How does a binder grip a surface where charged side chains, which are costly to take out of water, lie among patches of exposed hydrocarbon? That is the problem posed by this site on a transcriptional regulator from Erysipelotrichales, or possibly one domain of it. The binder is a nanobody, numbered sequentially along its chain rather than by an antibody scheme.

Target: MVKIYQSFNDIPSIFESKLRIQLLSYLHVAPFTFSKLKKMCNYSDGKIVGQLNVLIKEGYITQKKEIVNNKPQSTYTISEFGNQQFIDYIEFIKKLK

Starting nanobody: QVQLQESGGGLVQAGGSLRLSCAASGSHVGDYPNGWYRQAPGKQRELVAAISLSGVISYANSVKGRFTISRDNAANTVYLQMNSLKPEDTAVYYCNVQAPDPSGLYQHYWGQGTQVTVSS

Every structure and outcome here is computed, and nothing is measured in a lab. Each variant is compared with the working design, the best so far, and an edit is carried forward only where stated.

The binder's Val56, in CDR2, rests against target Pro12 and Phe81. Is V56G a good idea or a bad one for binding?

Result: A bad idea; predicted binding drops sharply. The variant finds no reliable placement, probably because glycine removes the hydrophobic contact and loosens the loop.

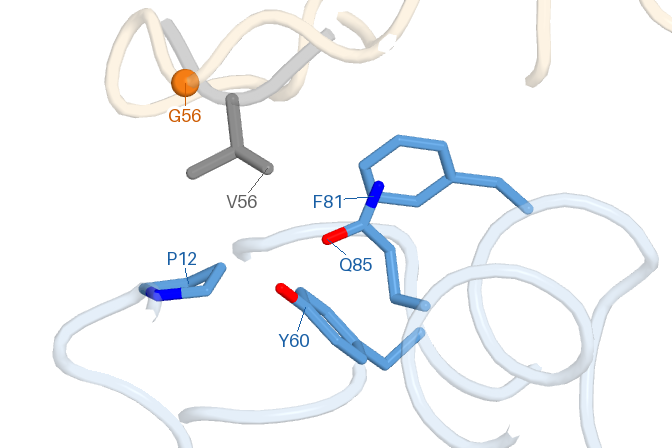
V56G near target Pro12, Tyr60, Phe81 and Gln85, with the old side chain gray, the new one orange and target residues blue. Only one of the repeated predictions is pictured each time, with dashes for its possible hydrogen bonds; only those that persist from model to model count as bonds in the text.

The binder's Ala50, also in CDR2, touches target Phe81. Is A50W worth synthesizing for tighter binding?

Result: No, it is predicted to bind far worse. The modelled complex becomes uncertain, suggesting that an indole cannot fit where a methyl group meets the ring.

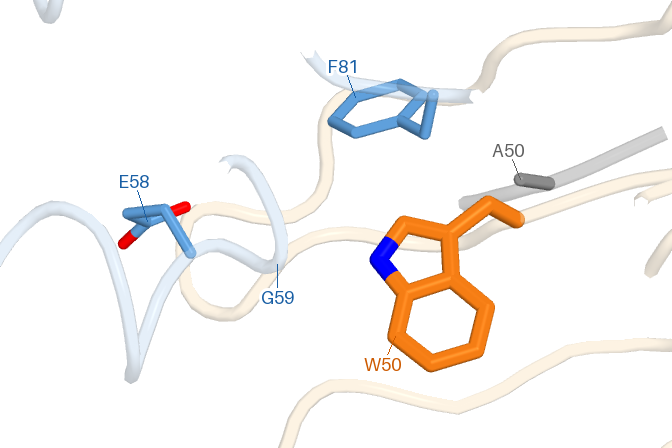
A50W near target Glu58, Gly59 and Phe81.

In CDR3, the binder's Leu105 lies against target Gln63 and Lys65. Is L105N predicted to improve on the working design?

Result: No, it is a step backward, with no dependable docking. Leucine likely covers the hydrocarbon stems of these polar residues, which a short amide would do poorly.

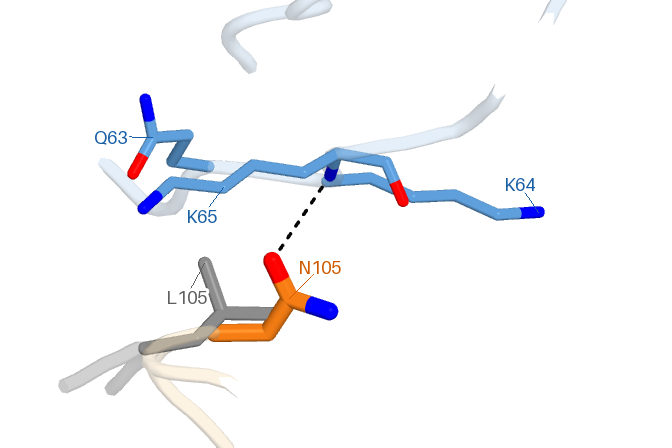
L105N near target Gln63, Lys64 and Lys65.

If the binder's Val56, against target Pro12 and Phe81, takes the edit V56L, which way does binding move?

Result: Steeply downward, the prediction says, and the binder's position is left in doubt. Since glycine also fares badly, the spot seems to need valine's compact, branched shape.

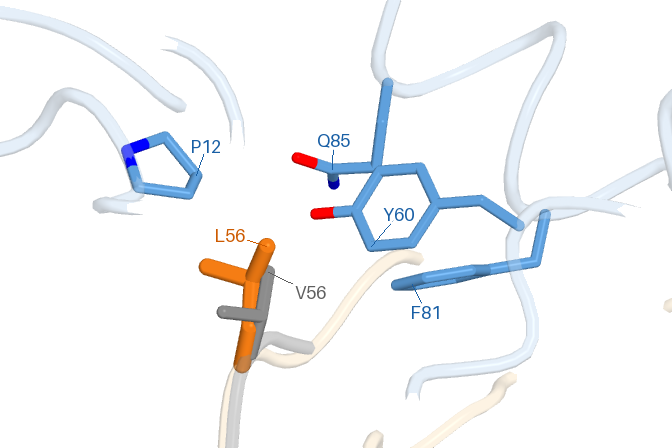
V56L laid onto the earlier design's pose, near target Pro12, Tyr60, Phe81 and Gln85.

The binder's Ser52, in CDR2, hydrogen-bonds to target Glu58 and touches Phe81. Is S52A a good idea or a bad one?

Result: A bad one, with a large predicted loss and no trustworthy complex. Only a hydroxyl is removed, so its bond to the target's carboxylate is probably important.

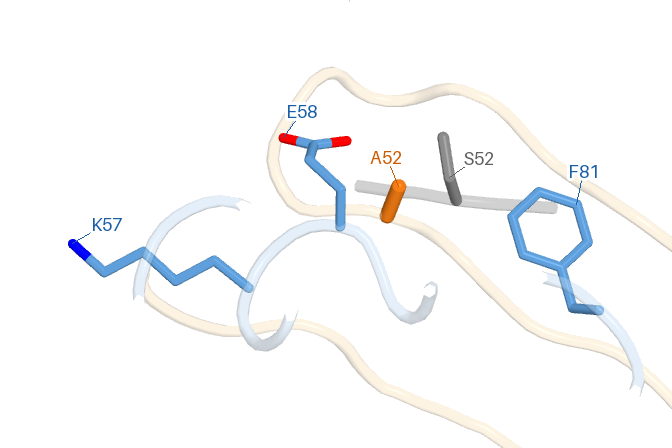
S52A near target Lys57, Glu58 and Phe81.

The binder's Gln98, in CDR3, only grazes target Gly59 and Thr62. Is Q98F worth making?

Result: Yes, it is predicted to bind better, and Q98F joins the working design. The ring settles against target Ile56, Gly59 and Thr62. Glycine's lack of a side chain likely leaves room for a flat hydrophobic group.

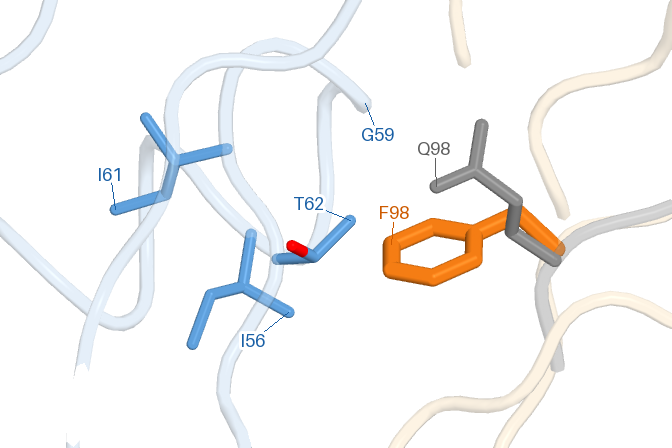
Q98F near target Ile56, Gly59, Ile61 and Thr62.

In CDR2, the binder's Ser54 hydrogen-bonds to target Glu58 through backbone and side chain. Is S54V predicted to be an improvement?

Result: No, it is a long step backward, and the docking becomes unreliable. Valine has no hydroxyl to donate and may crowd the carboxylate away from the backbone.

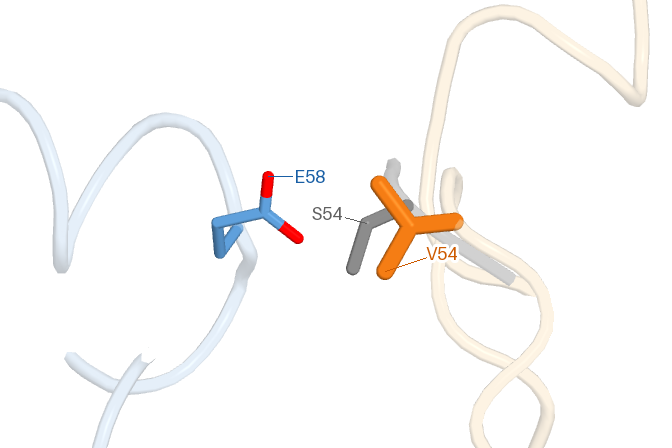
S54V near target Glu58.

The binder's Ser58, in CDR2, sits against target Phe81. Which way does binding move with S58V?

Result: Far downward in the prediction. Valine touches target Phe81 and Gln84, but the binder's framework Leu47 loses its backbone hydrogen bond to target Glu80 and its contact with Phe81. The branched side chain may shift the binder on this helix.

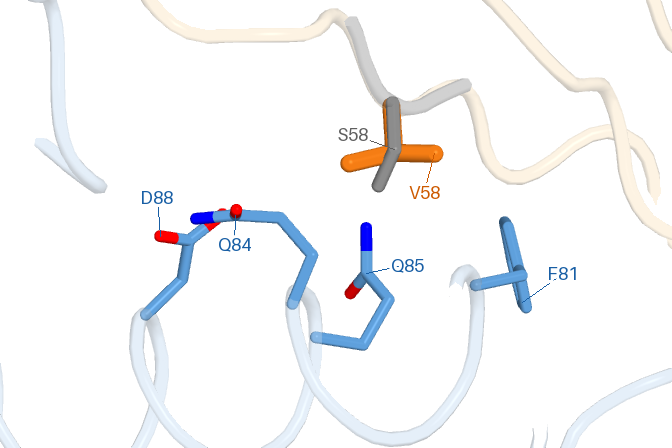
S58V near target Phe81, Gln84, Gln85 and Asp88.

The binder's Ile57, in CDR2, just brushes target Phe81 and Gln85. Is I57V a good idea or a bad one?

Result: A bad idea; predicted binding drops. Valine brushes target Ile4 and Gln85 instead. Such faint contacts do not explain the loss.

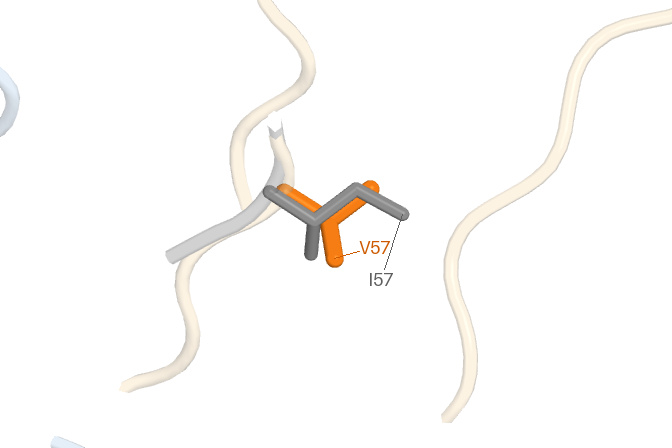
I57V, with no target residue close enough to be drawn.

The binder's Phe98 covers target Ile56, Gly59 and Thr62. Is F98L worth synthesizing?

Result: No, it is expected to bind much worse, and no convincing complex emerges. Hydrophobicity alone seems insufficient without the ring's broad face.

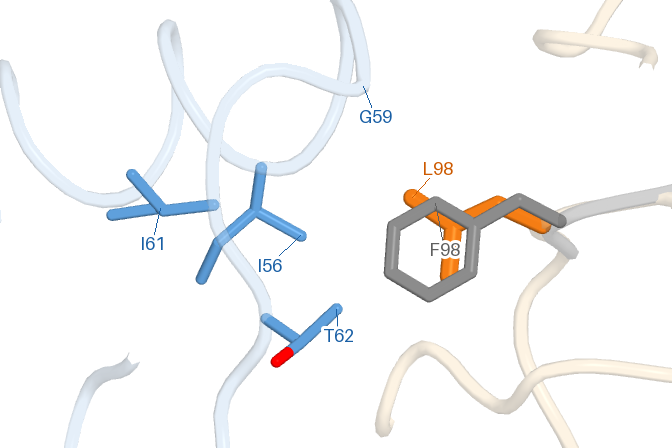
F98L near target Ile56, Gly59, Ile61 and Thr62.

Is S58K, replacing the binder's serine against target Phe81, predicted to improve on the working design?

Result: No, it falls far behind, and its placement is uncertain. A long, charged side chain probably has no room against the helix, consistent with valine's result.

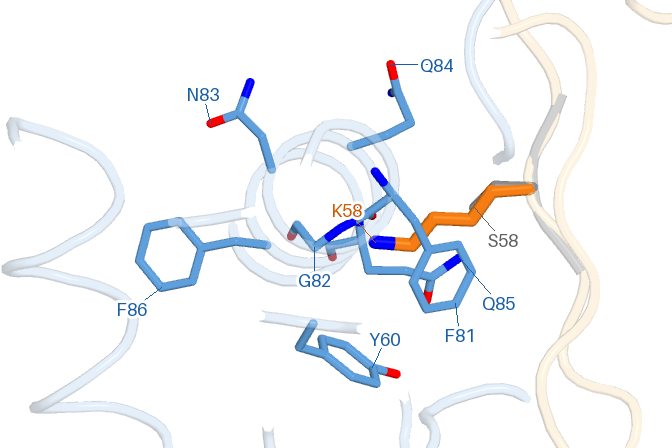
S58K laid onto the earlier design's pose, near target Tyr60, Phe81, Gln84 and Gln85.

The binder's Tyr106, in CDR3, leans on target Ile56 and Lys57. Where does Y106V take binding?

Result: Sharply downward, by prediction, with no settled binding mode. Valine is likely too short to span the isoleucine and the lysine's stem.

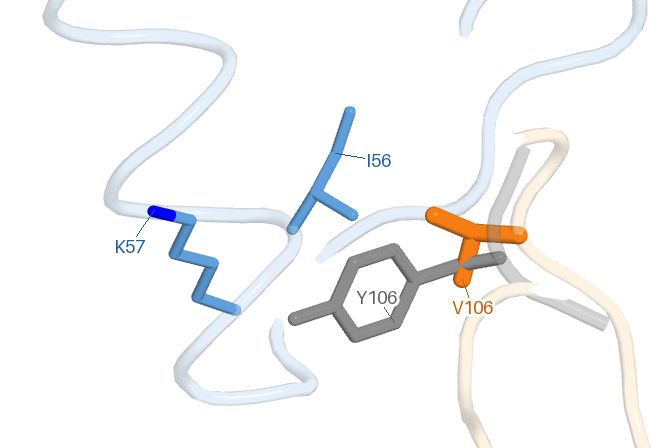
Y106V laid onto the earlier design's pose, near target Ile56 and Lys57.

Is S54E, at the binder's serine that hydrogen-bonds to target Glu58, a good idea or a bad one?

Result: A bad one; predicted binding plunges, and the complex is doubtful. Like valine, glutamate removes the hydroxyl donor, and it probably adds repulsion between like charges.

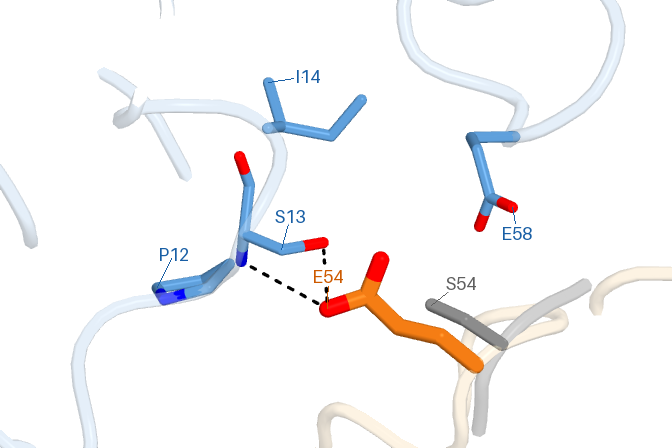
S54E near target Pro12, Ser13, Ile14 and Glu58.

Is F98M, replacing the binder's ring over target Ile56, Gly59 and Thr62, worth making?

Result: No, its predicted binding is far weaker. Methionine keeps only the contact with target Gly59. Together with leucine and the original glutamine, this suggests the patch prefers an aromatic ring.

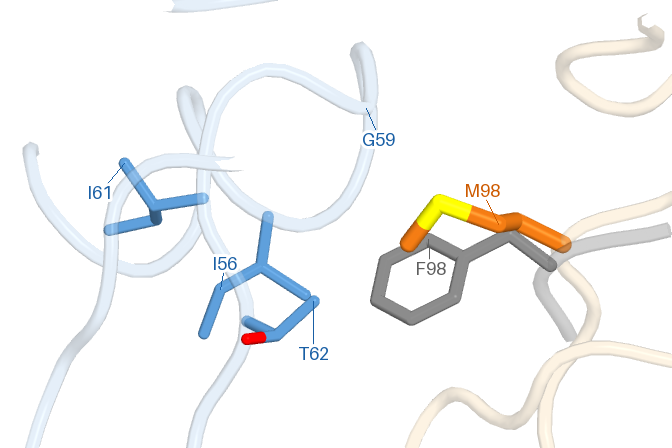
F98M near target Ile56, Gly59, Ile61 and Thr62.

Is S58A, at the binder's serine beside target Phe81, predicted to be an improvement?

Result: Yes, and S58A joins Q98F in the working design. Alanine nestles against target Phe81, Gln84 and Gln85. The binder's framework Asn61 gains a hydrogen bond to target Gln84, while its Leu47 leaves Phe81. A small nonpolar group seems to allow a close approach to the helix that valine and lysine hinder.

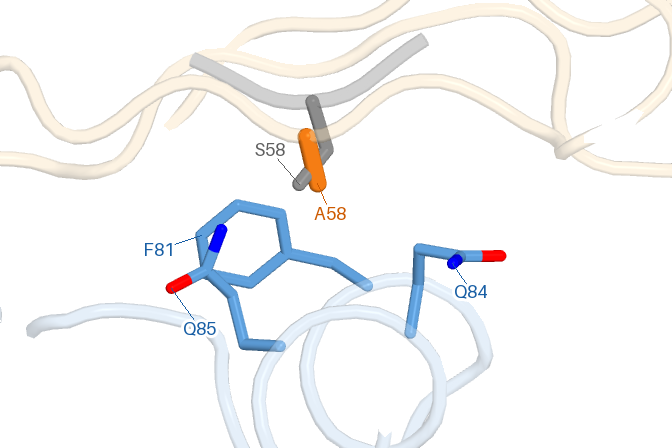
S58A near target Phe81, Gln84 and Gln85.

The binder's His108, in CDR3, skims target Thr62. Which way does binding move with H108Q?

Result: Probably nowhere; the prediction stays about level, and the edit is not kept. Glutamine skims the same threonine, and the binder's Tyr37 gains contact with target Glu80. The position seems too peripheral for this swap to matter.

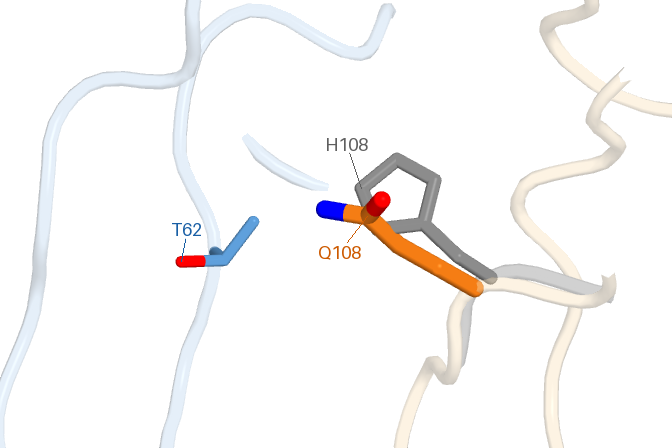
H108Q near target Thr62.

In CDR1, the binder's Pro33 rests on target Glu58 and Gly59. Is P33H a good idea or a bad one?

Result: A bad idea; predicted binding falls. Histidine hydrogen-bonds to the backbone of target Glu58 and touches Gly59 and Phe81. The binder's Leu47 regains target Phe81, and its Tyr59 backbone bonds to target Gln84. However, the binder's Ile57 loses its backbone bond to target Gln85, and its Ala58 parts from target Gln84 and Gln85. The larger residue may tilt the binder, costing more than it adds.

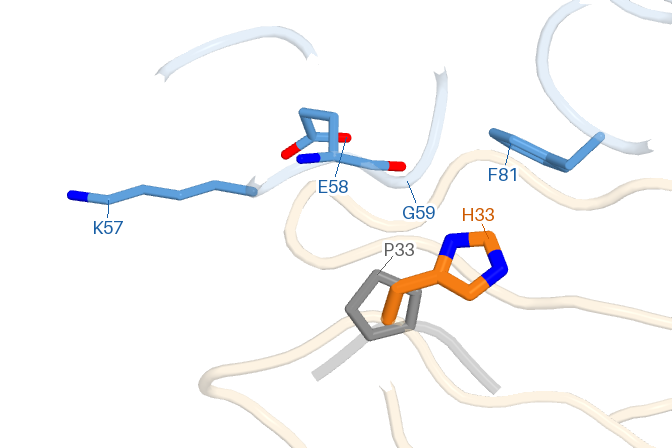
P33H near target Lys57, Glu58, Gly59 and Phe81.

The best design overall carries Q98F and S58A. It is predicted to bind far better than the start, and its modelled interface is confident.

Final nanobody: QVQLQESGGGLVQAGGSLRLSCAASGSHVGDYPNGWYRQAPGKQRELVAAISLSGVIAYANSVKGRFTISRDNAANTVYLQMNSLKPEDTAVYYCNVFAPDPSGLYQHYWGQGTQVTVSS

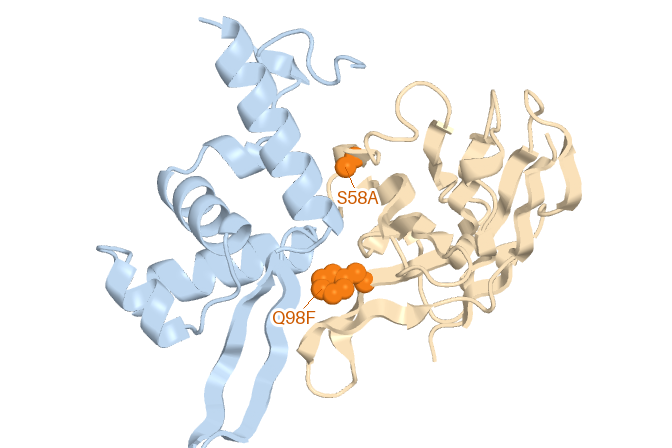
The whole final complex, with the target pale blue, the binder pale orange and side chains that differ from the start as orange spheres.

What does this target want from a binder? Around target Phe81, the predictions favor small, closely fitted side chains: the binder's Ala50, Val56 and Ala58. At target Glu58, they favor the hydroxyl donors of the binder's Ser52 and Ser54. They favor aromatic rings at the binder's Phe98 and Tyr106, over the patch around target Ile56, and the binder's hydrophobic Leu105 against target Gln63 and Lys65. The binder's Pro33 and Ile57 are best retained, while its position 108 tolerates glutamine. The final model also has the binder's Asn61 hydrogen-bonded to target Gln84 and its Lys64 salt-bridged to target Asp88, though no edit tests either.

The predictions argue against adding bulk beside target Phe81, stripping the binder's Val56 to glycine, removing donors or adding negative charge near target Glu58, and trading the binder's contacting rings for aliphatic side chains.